User: How can a small helical binder cover a patch where leucines and aromatic rings lie among charged side chains? The target is a Dps family DNA-binding stress response protein from Mycoplasmatota.

Target sequence: MEINLNRYFANLNTLFYNVLNYHWNVTGGLFLTLHKLYNEQYDFLFEKIDVLAEIMKSKGEFPVARFDQFKKLSDLETKESKNYKARTTIEELIKQFEFMNELTLEYGKISGDDLALVDYFTEMNQFFNKQLYFLRQFLK

Starting binder: MTQDEAALIFYEMMKAFMDLQDRLRRRARRAGRRGGREIRRLMARLRKEFDEFAEEAMEVINAMEQ

Reply: It has to bury the greasy groups while giving the polar ones partners. Here the binder's first helix runs from target Leu30 to Lys130, and its second passes target Tyr133 and Lys140. Every structure and binding outcome discussed is computed, not measured.

User: Can a design with tyrosine 11 to isoleucine, aspartate 22 to glutamine and aspartate 51 to tyrosine out-bind the parent, meaning the best binder so far?

Reply: No, it is predicted to fall far short. The parent's residues hydrogen-bond to target Glu40 and Tyr133 and pair with Lys130. The variant has no reliable pose, so losing these links is only a plausible cause.

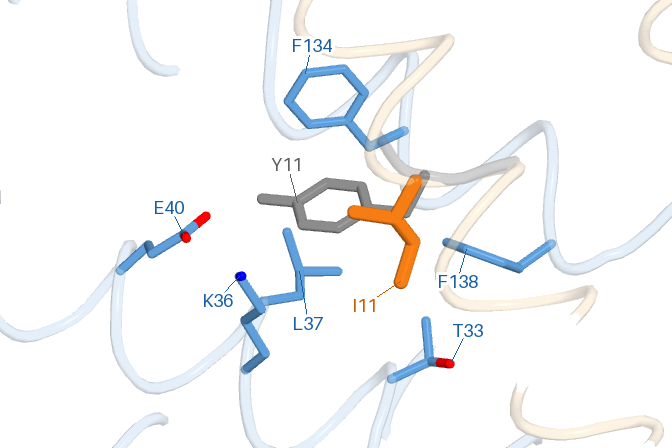
Tyrosine 11 to isoleucine, overlaid on the parent's pose near target Leu37, Glu40 and Phe134, with the old side chain gray, the new orange and the target blue. In every panel, a dashed line is a polar contact in that particular model; the text goes by what most predictions agree on, which may be fewer bonds.

User: Is binding tighter or looser with glutamate 12 to valine, lysine 15 to arginine, arginine 47 to histidine and phenylalanine 50 to isoleucine?

Reply: Much looser, by prediction, with no dependable pose. Valine cannot keep the salt bridge to target Lys36, and the second-helix mutations alter the packing around target Tyr133. Arginine could still pair with target Glu40.

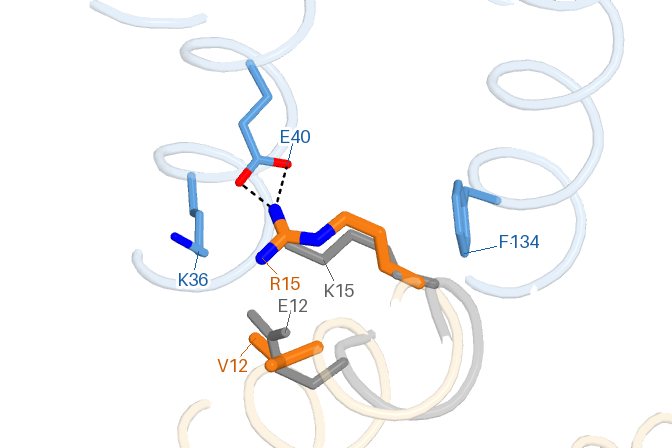
Lysine 15 to arginine and glutamate 12 to valine, beside target Lys36, Glu40 and Phe134.

User: Explain whether the binder gains or loses affinity with leucine 8 to phenylalanine, glutamate 12 to alanine and isoleucine 61 to leucine.

Reply: It loses much of its predicted affinity. The parent's Leu8 and Glu12 both engage target Lys36, while Ile61 grazes target Leu30. A bulky ring and a missing charge may spoil the fit, but the new placement is uncertain.

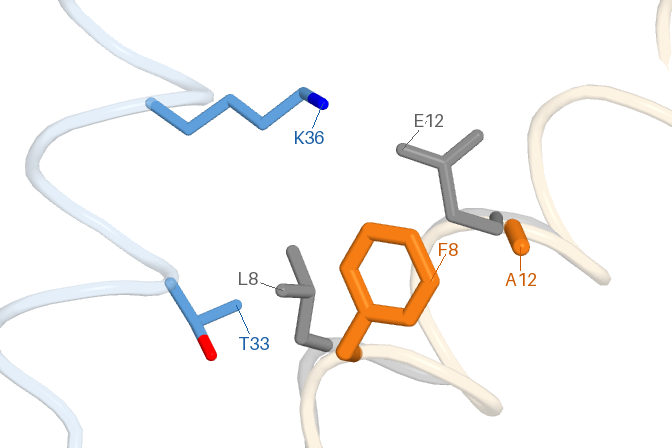
Leucine 8 to phenylalanine and glutamate 12 to alanine, overlaid on the parent's pose near target Thr33 and Lys36.

User: Is the effect of aspartate 22 to leucine, arginine 47 to glutamate, phenylalanine 50 to tyrosine and asparagine 62 to tyrosine positive, negative or null?

Reply: Strongly negative for computed affinity. The salt bridge to target Lys130 disappears, and the second helix largely releases target Tyr133. Binder Tyr62 reaches target Leu30 and shifts its hydrogen bond from the Lys140 backbone to that of Phe138, apparently without compensating.

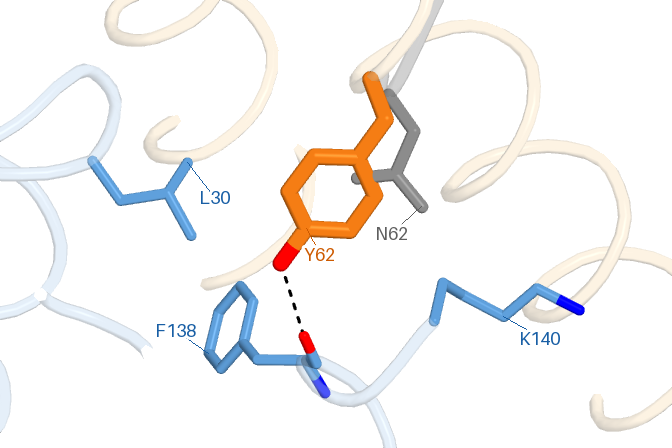
Asparagine 62 to tyrosine, with target Leu30, Phe138 and Lys140.

User: If we mutate leucine 8 to methionine, does the binder hold on any differently?

Reply: Yes, it is predicted to hold on better, and this becomes the parent. Met8 keeps the backbone hydrogen bond to target Thr33 and extends its packing from Lys36 to Leu32 and Thr33. The longer, unbranched chain probably follows this surface more closely.

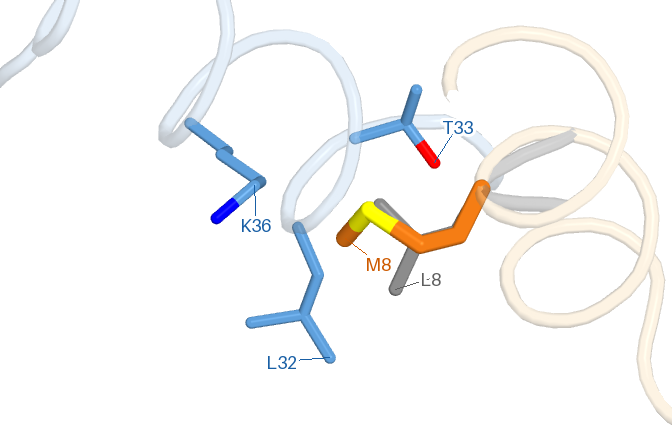
Leucine 8 to methionine, against target Leu32, Thr33 and Lys36.

User: Tell me if aspartate 4 to glutamate, methionine 8 to alanine, and arginines 40 and 41 to glutamate compromise binding.

Reply: Yes, modelled binding suffers badly. Binder Glu4 still hydrogen-bonds to the target backbone but loses its bonds to Thr33, and Ala8 gives up methionine's packing. Binder positions 40 and 41 make no lasting contact before or after.

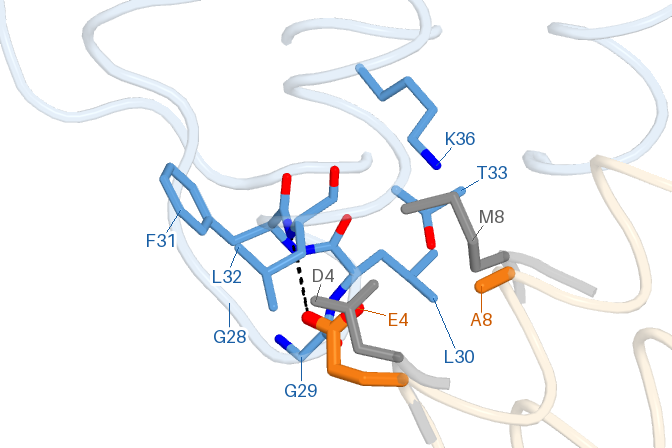
Aspartate 4 to glutamate and methionine 8 to alanine, near target Leu30, Phe31, Leu32 and Thr33.

User: Can phenylalanine 10 to tyrosine, glutamate 12 to aspartate, methionine 14 to isoleucine and phenylalanine 50 to leucine beat the parent?

Reply: No, the prediction falls far short and yields no trustworthy pose. The parent's Met14 nestles among target Tyr133, Phe134, Gln137 and Phe138, flanked by binder Phe10 and Phe50. Branched isoleucine may fit poorly there, though no mutation is isolated.

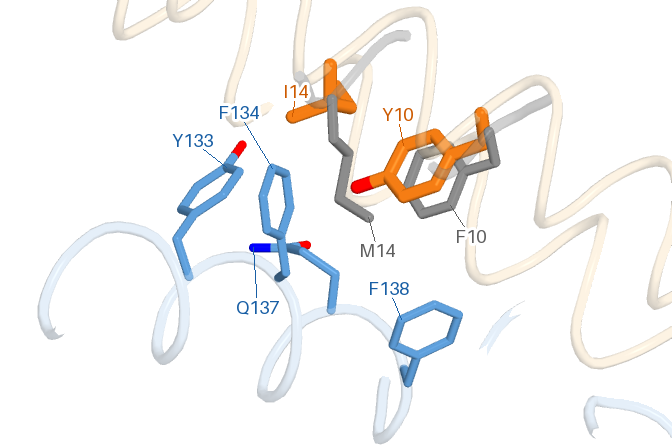
Methionine 14 to isoleucine and phenylalanine 10 to tyrosine, among target Tyr133, Phe134, Gln137 and Phe138.

User: Does phenylalanine 50 to tyrosine alone make a tighter or looser binder?

Reply: A far looser one is predicted. Phe50 rests against target Tyr133, whereas tyrosine only brushes it. The added hydroxyl presumably crowds the site or is costly to bury.

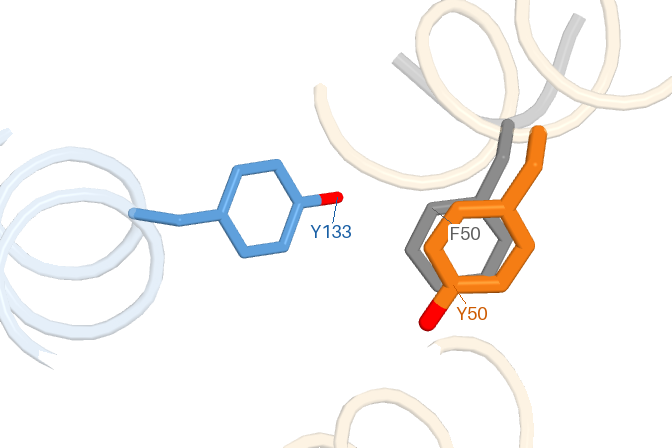
Phenylalanine 50 to tyrosine, beside target Tyr133.

User: Is affinity gained or lost with aspartate 4 to threonine, glutamate 12 to glycine and aspartate 51 to leucine?

Reply: Predicted affinity drops steeply, and the pose is unresolved. Threonine probably cannot reproduce aspartate's hydrogen bonds to target Phe31, Leu32 and Thr33. Leucine's side chain cannot hydrogen-bond to target Tyr133, and glycine may loosen the first helix.

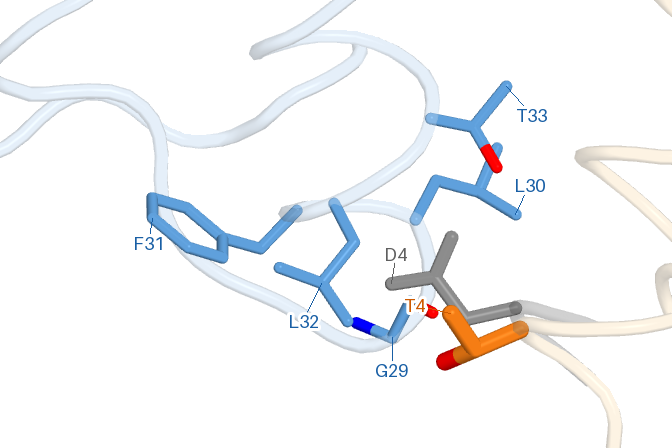
Aspartate 4 to threonine, overlaid on the parent's pose near target Phe31, Leu32 and Thr33.

User: What is the effect on affinity of alanine 7 to proline, phenylalanine 17 to tyrosine and aspartate 22 to glutamate?

Reply: Sharply negative in the prediction, with no settled pose. Proline may distort the helix where Ala7 meets target Thr33. Glutamate lengthens the side chain paired with target Lys130, while the parent's Phe17 only skims target Tyr133.

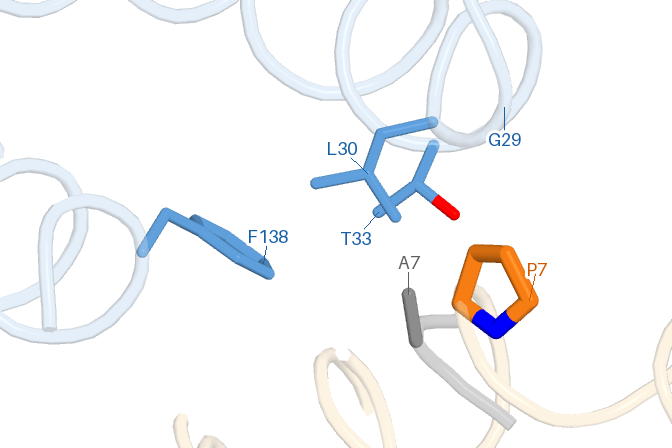
Alanine 7 to proline, overlaid on the parent's pose near target Leu30, Thr33 and Phe138.

User: With glutamine 3 to lysine, glycine 36 to alanine, phenylalanine 53 to tyrosine and glutamate 55 to aspartate, does the hold change?

Reply: Yes, the predicted hold improves, and all four mutations enter the parent. Asp55 forms a salt bridge with target Lys140, which glutamate hardly touches, although Lys3 eases off target Leu30. Binder Met58 and Gln66 gain contact with target Gln137 and Gly29, respectively. Ala36, off the interface like Tyr53, may steady the binder's helix, so the credit cannot be assigned.

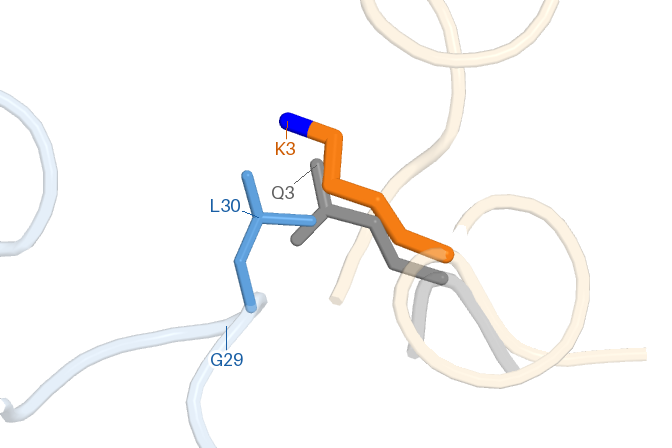
Glutamine 3 to lysine, near target Gly29 and Leu30.

User: Do aspartate 4 to serine, tyrosine 11 to leucine, lysine 15 to phenylalanine and phenylalanine 50 to tryptophan compromise binding?

Reply: Yes, predicted binding is severely compromised, and no convincing pose emerges. Target Glu40 loses its polar partners, binder Tyr11 and Lys15. Serine probably cannot sustain aspartate's hydrogen bonds, and tryptophan may crowd target Tyr133.

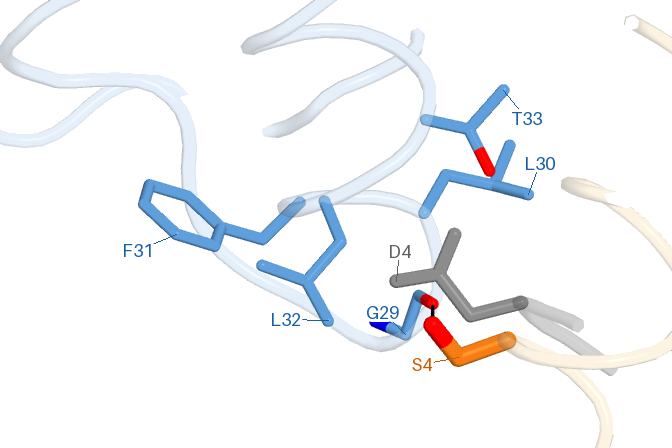
Aspartate 4 to serine, beside target Phe31, Leu32 and Thr33.

User: Can a design with alanine 7 to leucine, methionine 8 to tyrosine and methionine 58 to isoleucine out-bind the parent?

Reply: No, it is expected to bind far worse. Larger side chains may not fit where Ala7 and Met8 meet target Thr33, and isoleucine may lack Met58's reach to target Gln137 and Phe138. The pose is too uncertain to confirm either idea.

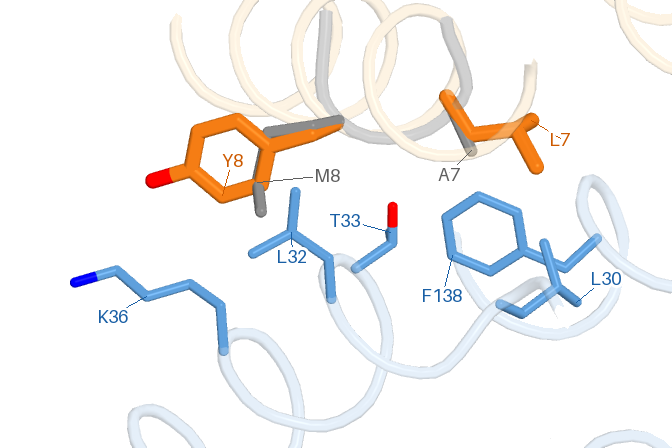
Methionine 8 to tyrosine and alanine 7 to leucine, near target Leu32, Thr33 and Lys36.

User: Is binding tighter or looser with alanine 7 to glycine, aspartate 22 to glutamate, phenylalanine 50 to tyrosine and methionine 58 to aspartate?

Reply: Far looser, as modelled, with no clear placement. Tyr50 is already unfavorable alone in an earlier parent. Aspartate also puts a charge where methionine covers target Phe138, and glycine removes the methyl facing target Thr33.

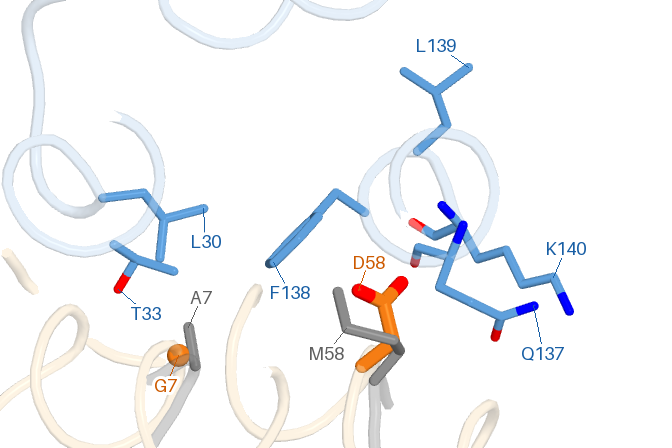
Methionine 58 to aspartate and alanine 7 to glycine, with target Thr33, Gln137, Phe138 and Lys140.

User: Does the binder gain or lose affinity with arginine 29 to lysine, arginine 47 to glutamine and glutamate 56 to lysine?

Reply: It gains predicted affinity, and all three mutations carry forward. The contacts do not explain why: Gln47 touches target Tyr133 less than arginine does, the other two positions stay off the interface, and packing against target Gly29 is lost.

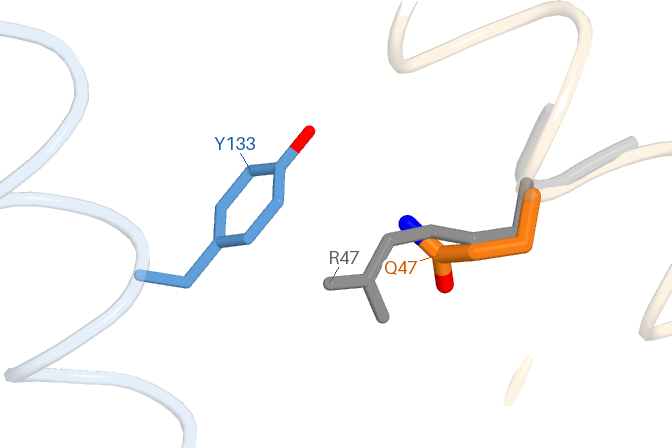
Arginine 47 to glutamine, beside target Tyr133.

User: Tell me if glutamate 12 to arginine, lysine 15 to serine, glutamine 47 to methionine and aspartate 51 to serine compromise binding.

Reply: Yes, computed binding is much weaker. The salt bridges to target Lys36 and Glu40 vanish, and binder Phe10 leaves target Gln137 and Phe138. Ser51 still hydrogen-bonds to target Tyr133 and Met47 grazes it, so the first-helix losses seem the likelier cause.

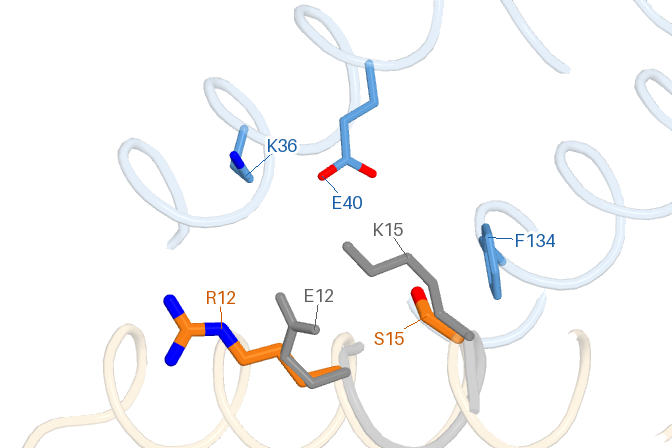
Lysine 15 to serine and glutamate 12 to arginine, near target Lys36, Glu40 and Phe134.

User: Which design is best overall?

Reply: The one combining Met8 with Lys3, Ala36, Tyr53 and Asp55, then Lys29, Gln47 and Lys56. It is predicted to bind far better than the start, with a confidently modelled interface.

Final binder: MTKDEAAMIFYEMMKAFMDLQDRLRRRAKRAGRRGAREIRRLMARLQKEFDEYADKAMEVINAMEQ

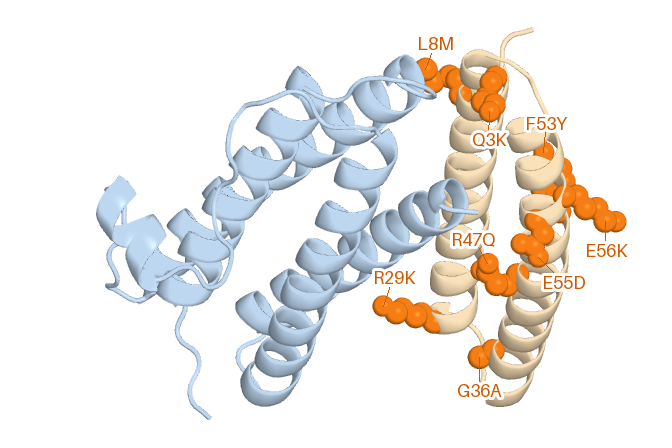
The final complex, with the target pale blue, the binder pale orange and side chains that differ from the start as orange spheres.

User: What does this target want from a binder?

Reply: The predictions favor a first helix with Asp4 hydrogen-bonding to target Phe31 through Thr33, small Ala7 beside it, and flexible Met8. Binder Phe10, Tyr11, Met14, Met18, Phe50 and Met58 supply rings and pliable nonpolar chains for the patch around target Tyr133, Phe134 and Phe138.

Around that patch, they favor matched polar partners: Glu12 for target Lys36, Tyr11 and Lys15 for target Glu40, Asp22 for target Lys130, Asp51 for target Tyr133, and Asp55 and Asn62 for target Lys140.

They disfavor tyrosine at binder position 50, and designs that strip those polar pairs, replace Asp4 or Ala7, or put alanine or a ring at position 8. Only methionine at 8 and tyrosine at 50 are tested alone, so the other preferences are inferred from contacts and grouped mutations.